Designing a nanobody against a phage tail terminator-like protein

A phenylalanine, set on a strand beside a helical surface, is our landmark on today's target, a phage tail terminator-like protein from Pseudomonas. Our binder is a nanobody. Every structure and outcome we discuss comes from a prediction model, and real binding may differ.

Here is the target: MSQALIKRAFEAALEVYANDKALPVAYPGQAFERPSGMYLSCHAIPALTDSLTLEGDHRLYSGTFQINVIFPAGDGTGDGDEIAQELADHFPLNARFGAVGVQVMTPMSIVAPIITDGLISIPASFSYRLDTN

Here is the starting nanobody: QVQLVESGGGLVQAGGSLRLSCAASGRTDDIFTMGWFRQAPGKERESVAAIVLRTGIAHYADSVKGRFTISRDNSKNTVYLQMNSLKPEDTAVYYCAASQGFPGFDASEYDYWGQGTQVTVSS

The predicted pose of the binder on its target:
Amino acid sequence: MSQALIKRAFEAALEVYANDKALPVAYPGQAFERPSGMYLSCHAIPALTDSLTLEGDHRLYSGTFQINVIFPAGDGTGDGDEIAQELADHFPLNARFGAVGVQVMTPMSIVAPIITDGLISIPASFSYRLDTN
Amino acid sequence: QVQLVESGGGLVQAGGSLRLSCAASGRTDDIFTMGWFRQAPGKERESVAAIVLRTGIAHYADSVKGRFTISRDNSKNTVYLQMNSLKPEDTAVYYCAASQGFPGFDASEYDYWGQGTQVTVSS
Repeated sequence: MSQALIKRAFEAALEVYANDKALPVAYPGQAFERPSGMYLSCHAIPALTDSLTLEGDHRLYSGTFQINVIFPAGDGTGDGDEIAQELADHFPLNARFGAVGVQVMTPMSIVAPIITDGLISIPASFSYRLDTN
Repeated sequence: QVQLVESGGGLVQAGGSLRLSCAASGRTDDIFTMGWFRQAPGKERESVAAIVLRTGIAHYADSVKGRFTISRDNSKNTVYLQMNSLKPEDTAVYYCAASQGFPGFDASEYDYWGQGTQVTVSS
């Protein structure tokens, strides 16, 4: 269940940011009505679970948390770029999240926008790690 | 390595206001979140408010929303809690806390704690 707890920790932190900015968030597996303006989506992408001990009583959970900043094409990307940078500040390298203490292992990477069906999506992601016994 | 010193507590009539301060000193470079907790006699310690230092984004317990405001002054390594429309049920020892992460409202995830300052709201 640690990957589920990790997902919830990052989603809870994203919700705090999104509420402050009055931005809707499309969470995986939840009903979402697409707004006419800017919104966010997010995904936790687990990697393989490892163990650092011979007994297998240690678990290393790792993966990527990706946030997409999604908005209508036609007015440039400046507002979207600003939100992506603020998200990078909200999820800084080395910060720990949730009661489980999952740690951000890379600075958030903001990559080239994707344009589909009149929407621009700016992908932003970071790697995470949680060690448990 | 991090010391937190609260000030601004005292006695106030219901409906009044107080402003608490928490000054951080020492090795503050890794502090990401600061917040306020309170504990009334015979009750568990509860979260009040927290602020992300880099962004200024704050969150509040439902019981204080609209009455309390947390703010920061990063040049002084200080956070403030402005408490308005105080009620007798706000009477508690108020603790400043700091974390290297985003602990939400979980007190067990805060790394550093102040000594506390008493707030008493008379009816």

Numbering runs sequentially along each chain, with no antibody scheme. Our landmark is the target's F97. Substitutions are always in the binder, and each trial is compared with the parent, the best design so far.

Trial 1. We begin with T55A and F102L. In CDR2, T55 rests on the target's D89. In CDR3, F102 lies against target residues A13, V16, H90 and F97, with backbone hydrogen bonds to R96 and G98. The pair leaves us with a much weaker predicted binder. The model cannot place it reliably. Both side chains shrink, which may cost packing, but we cannot divide the blame.

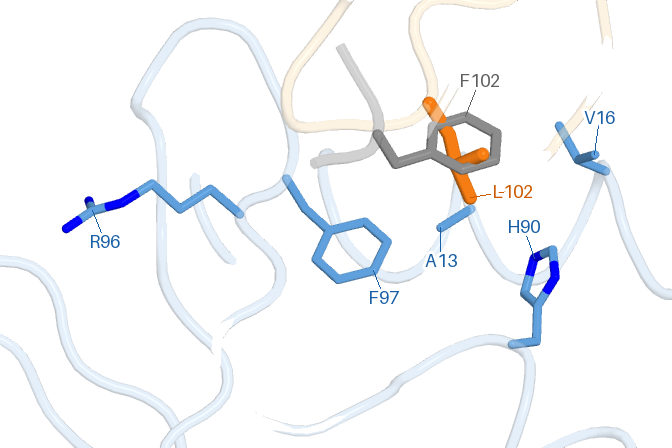
F102L beside target A13, V16, H90, R96 and F97, with the old side chain gray, the new one orange and target residues blue. These views use one predicted model apiece and draw its polar contacts as dashes; the discussion ignores those that don't recur across predictions.

Trial 2. Next come T55I, against the target's D89, and G101S, where the CDR3 glycine grazes the target's R96. Introduced into the parent, they produce a loss in predicted binding. No dependable pose emerges. Isoleucine removes a hydroxyl beside an acid, and serine restricts a flexible backbone; either could matter.

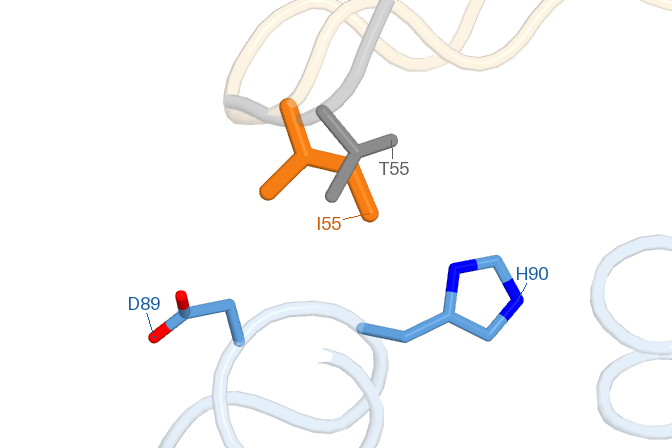
T55I with target D89 and H90.

Trial 3. G101Q, on its own, replaces that same glycine at the edge of the target's R96. Of the parent and the variant, the better predicted binder is the parent. The variant's position is uncertain. Perhaps a polar side chain gains too little here to repay the lost flexibility.

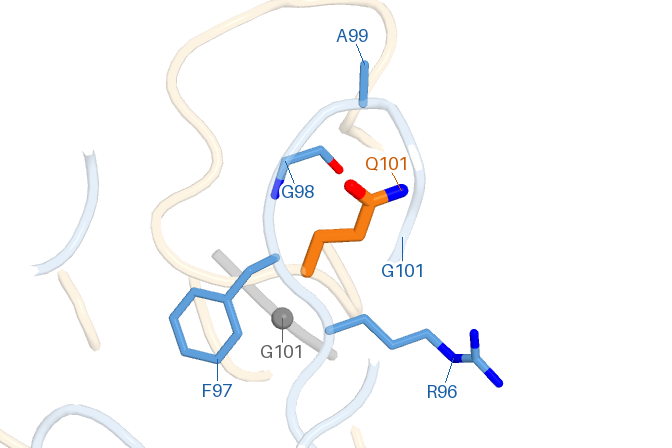
G101Q with target R96, F97, G98, A99 and the target's own G101.

Trial 4. R54N and I57M both alter CDR2, where R54 forms a salt bridge with the target's D89 and I57 sits against its Y17 and D20. Predicted affinity goes down. We get no trustworthy pose. Asparagine gives up charge and reach, while methionine gives up a compact branched shape, and their effects are not separable.

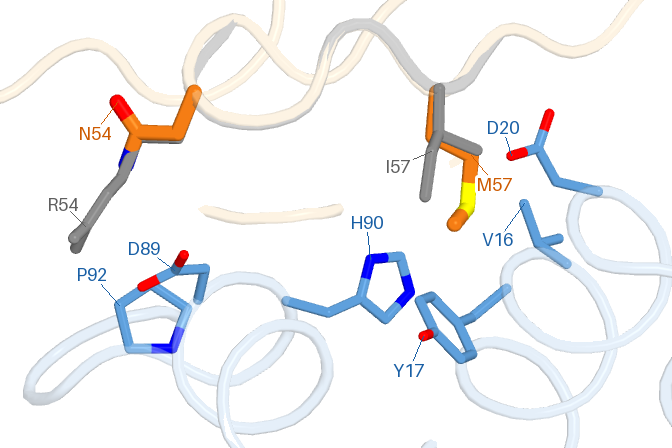
R54N and I57M, overlaid on the parent's pose, with target V16, Y17, D20, D89, H90 and P92.

Trial 5. R54Y changes only the arginine that pairs with the target's D89. In this variant, the binder's modelled hold is far weaker. It finds no settled position. A long, flexible, positive side chain probably suits this acidic spot better than a rigid ring.

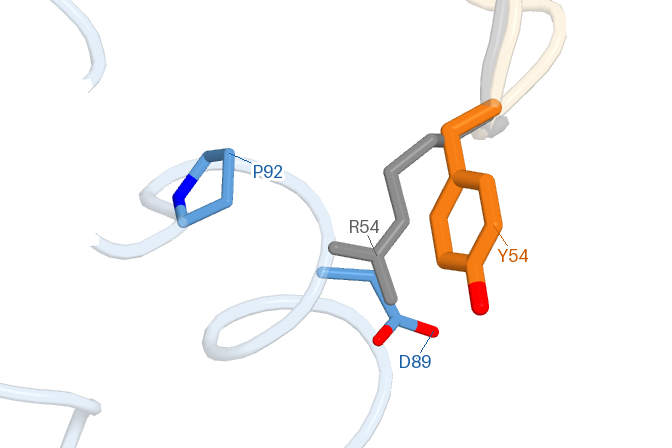
R54Y, overlaid on the parent's pose, with target D89 and P92.

Trial 6. Now we combine T55H, on the target's D89, with I57V, on its Y17 and D20. This leaves the nanobody a weaker binder in the prediction. Its placement is unreliable. Histidine may crowd the helix, or the shorter valine may fall short of the tyrosine.

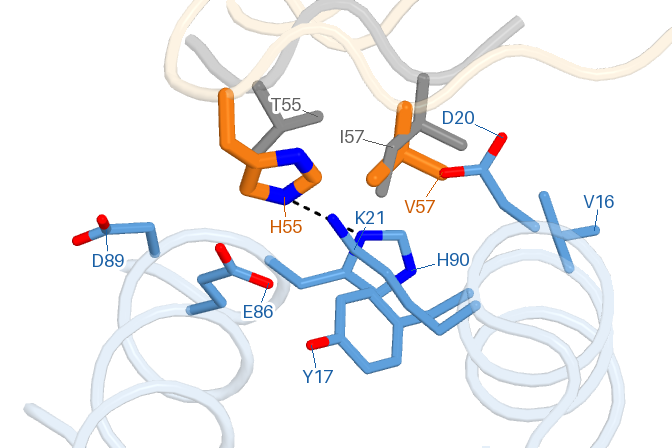
T55H and I57V with target V16, Y17, D20, K21, E86, D89 and H90.

Trial 7. T55S removes just a methyl group from the threonine touching the target's D89. Introduced into the parent, it brings a loss in computed binding. The model offers no firm pose. Since the hydroxyl remains, we infer that threonine's branched shape matters.

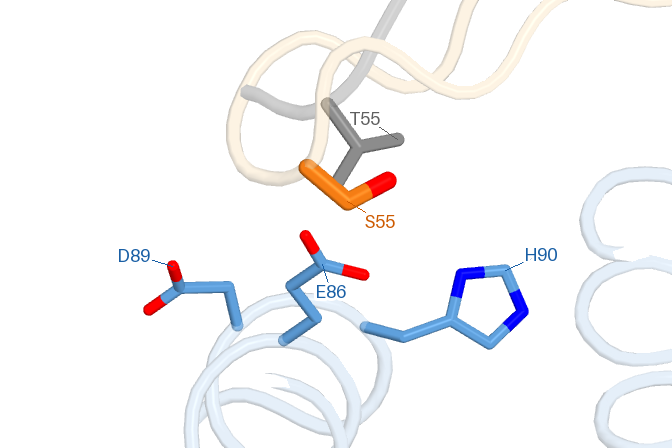
T55S with target E86, D89 and H90.

Trial 8. I57S puts a small polar residue where isoleucine meets the target's Y17 and D20. Of the two designs, the parent is expected to bind better. The variant cannot be positioned with confidence. Serine likely offers too little nonpolar surface to the tyrosine ring.

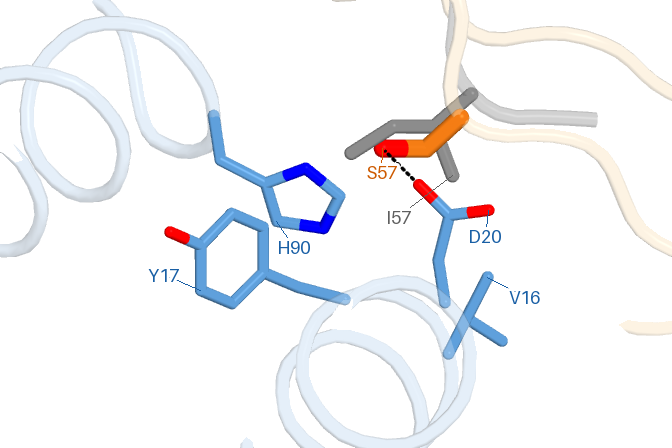
I57S with target V16, Y17, D20 and H90.

Trial 9. T55A returns, beside the target's D89, now with Q100L in CDR3, where glutamine brushes the target's A95 and R96. Predicted affinity falls. The pose is unresolved. Trimming threonine could explain this, as with serine, but leucine's share is unknown.

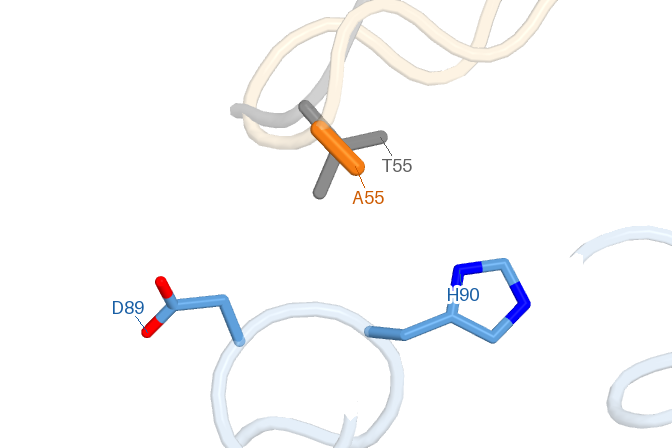
T55A with target D89 and H90.

Trial 10. We pair G101L with F102I. The glycine skims the target's R96, while the phenylalanine contacts its A13, V16, H90 and F97 and bonds to the backbone of R96 and G98. In this variant, the predicted hold is far stronger, and it becomes the parent. L101 lies along the target's R96 and F97. I102 nestles among target H90, P92, A95 and F97, keeping the R96 backbone bond but giving up A13, V16 and G98. Elsewhere, the binder's F32 gains target N94 and A95, its T55 gains H90, and its E109 leaves A99. The aliphatic pair may seat the loop more snugly along the strand, though neither substitution can claim the credit alone.

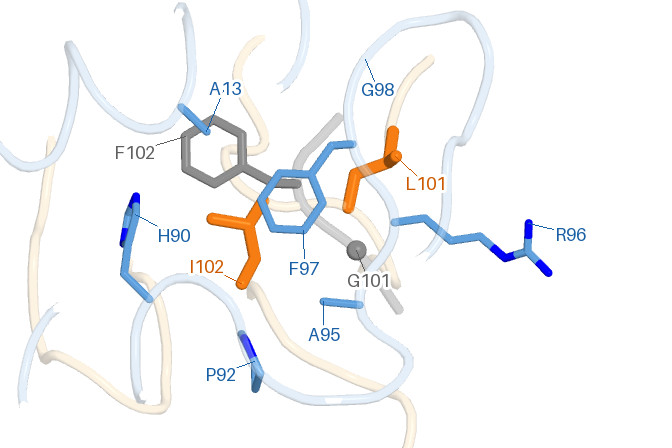
G101L and F102I with target A13, H90, P92, A95, R96, F97 and G98.

Trial 11. L101I swaps the leucine lying on the target's R96 and F97 for its isomer. This leaves us a stronger predicted binder, which we carry forward. I101 touches the same residues, while the binder's F105 picks up target A12 and its R54 loses D89. Branching near the backbone favors an extended chain, which may suit a segment running beside a strand.

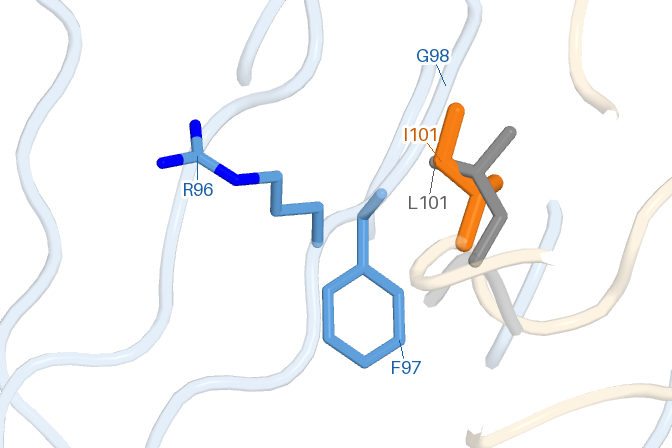
L101I with target R96, F97 and G98.

Trial 12. I102W replaces the isoleucine held among the target's H90, P92, A95 and F97 and bonded to R96's backbone. Introduced into the parent, it produces a large loss in predicted binding. No convincing pose remains. Tryptophan is probably too bulky for this recess.

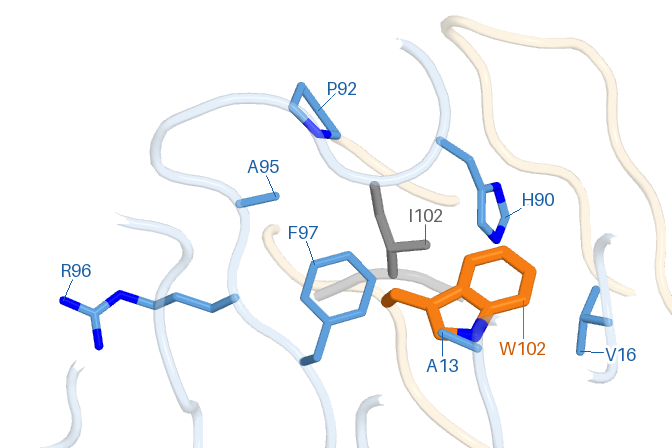
I102W with target A13, V16, H90, P92, A95, R96 and F97.

Trial 13. P103F changes the CDR3 proline resting on the target's A13 and V16. Between parent and variant, the better modelled binder is the parent, by a wide margin. The variant has no clear placement. Proline may fix the loop's bend while fitting closely against the helix, where a phenyl ring would need more room.

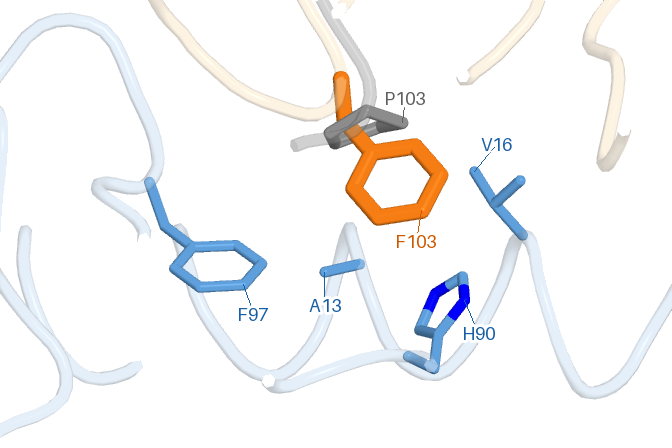
P103F with target A13, V16, H90 and F97.

Trial 14. P103F, facing the target's A13 and V16, is now joined by V52I in CDR2, where valine only just reaches the target's H90. Predicted affinity drops sharply. The pose is again uncertain. P103F did as much alone, so we learn only that V52I does not rescue it.

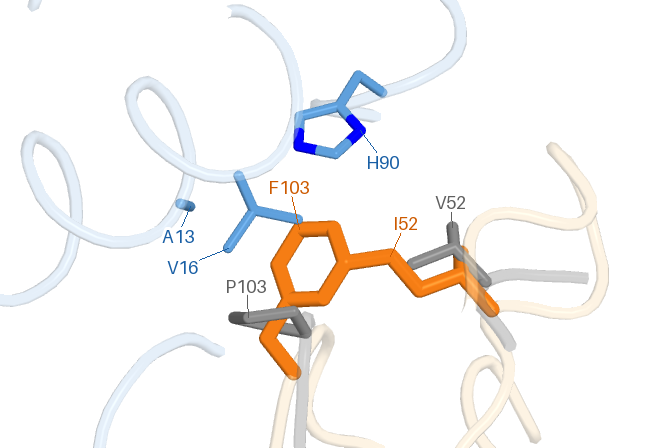
V52I and P103F with target A13, V16 and H90.

Trial 15. I57T puts threonine in place of the isoleucine on the target's Y17 and D20. The binder's expected hold is much weaker. The model cannot settle on a pose. Threonine keeps the branch but is shorter and polar, so, as with serine, lost nonpolar contact is the likely cause.

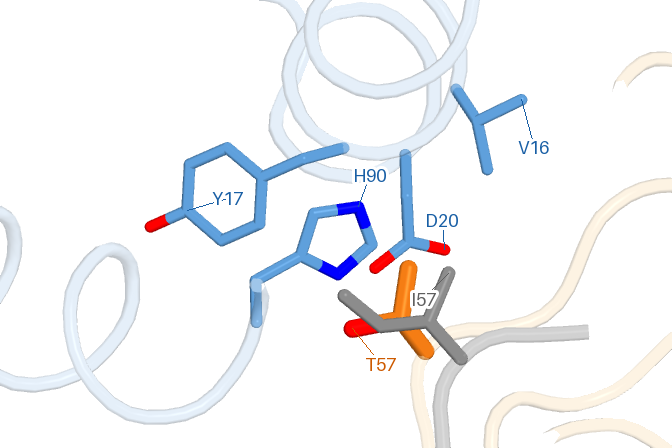
I57T with target V16, Y17, D20 and H90.

Trial 16. E109S shortens a CDR3 glutamate that now hardly meets the target's A99. It leaves the nanobody a stronger predicted binder and gives us a new parent. S109 makes no lasting contact with the target. The binder's R54 regains target D89, while I101 loses target F97, P103 loses A13 and F105 loses A12. These contacts do not explain the gain, although shedding a negative charge might help against an acidic target.

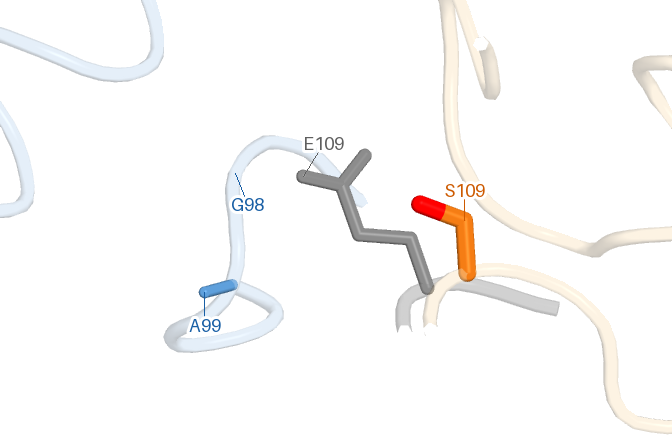
E109S with target G98 and A99.

Trial 17. We combine F32I with I102V. In CDR1, F32 covers the target's P92, N94 and A95, while I102 sits among its H90, P92, A95 and F97 and bonds to R96's backbone. Together they produce a large loss in computed binding. No reliable pose appears. Both side chains shrink, possibly loosening the fit around the target's P92 and A95, but neither is isolated here.

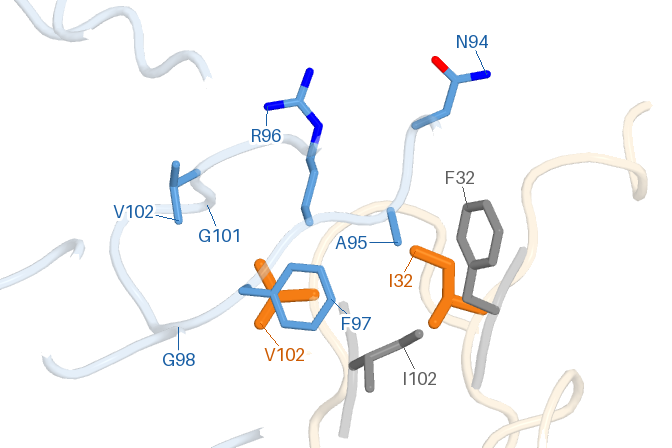
F32I and I102V, overlaid on the parent's pose, with target N94, A95, R96, F97, G98, G101 and V102.

Trial 18. F32S alone replaces the ring covering the target's P92, N94 and A95. Of the two designs, the parent is by far the better predicted binder. The variant's position is undetermined. Aromatic rings stack well on proline, and serine presumably cannot supply that broad surface.

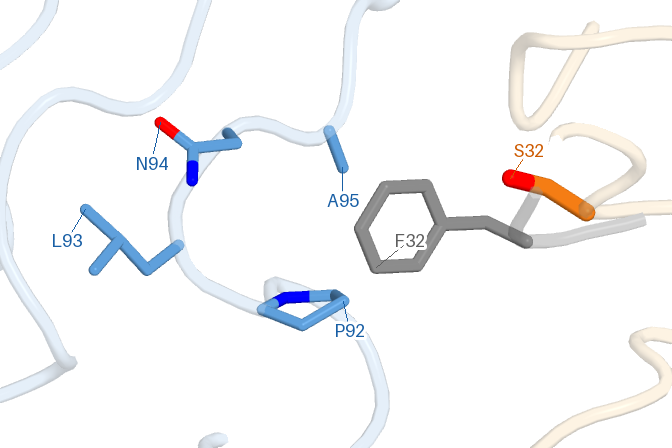
F32S with target P92, L93, N94 and A95.

Our best design, then, comes from trial 16 and carries G101I, F102I and E109S. It is confidently placed and is predicted to bind far better than the start.

Here is its sequence: QVQLVESGGGLVQAGGSLRLSCAASGRTDDIFTMGWFRQAPGKERESVAAIVLRTGIAHYADSVKGRFTISRDNSKNTVYLQMNSLKPEDTAVYYCAASQIIPGFDASSYDYWGQGTQVTVSS

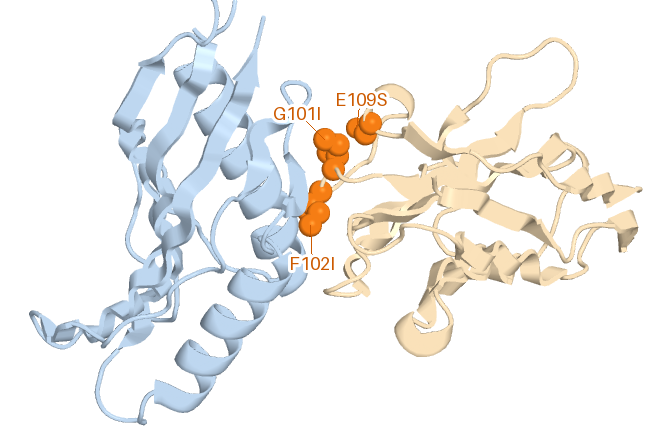
The final complex, with the target pale blue, the binder pale orange and side chains that differ from the start as orange spheres.

So what does this target want? The predictions favor a CDR3 running beside its strand, with the binder's Q100 and I102 hydrogen bonded to the backbone of target R96. They favor isoleucine at binder position 101, against R96, and at 102, among target H90, P92, A95 and F97. The binder's P103 and F105 rest on target V16, and its aromatic F32 covers target P92, N94 and A95.

In CDR2, the predictions favor keeping the binder's long R54 against target D89 and P92, its small, branched T55 against D89 and H90, and its nonpolar I57 against Y17 and D20. At binder position 109, they prefer serine to glutamate. They argue against polar residues at 57 and 101, serine at 32 or 55, tyrosine at 54, tryptophan at 102 and phenylalanine at 103.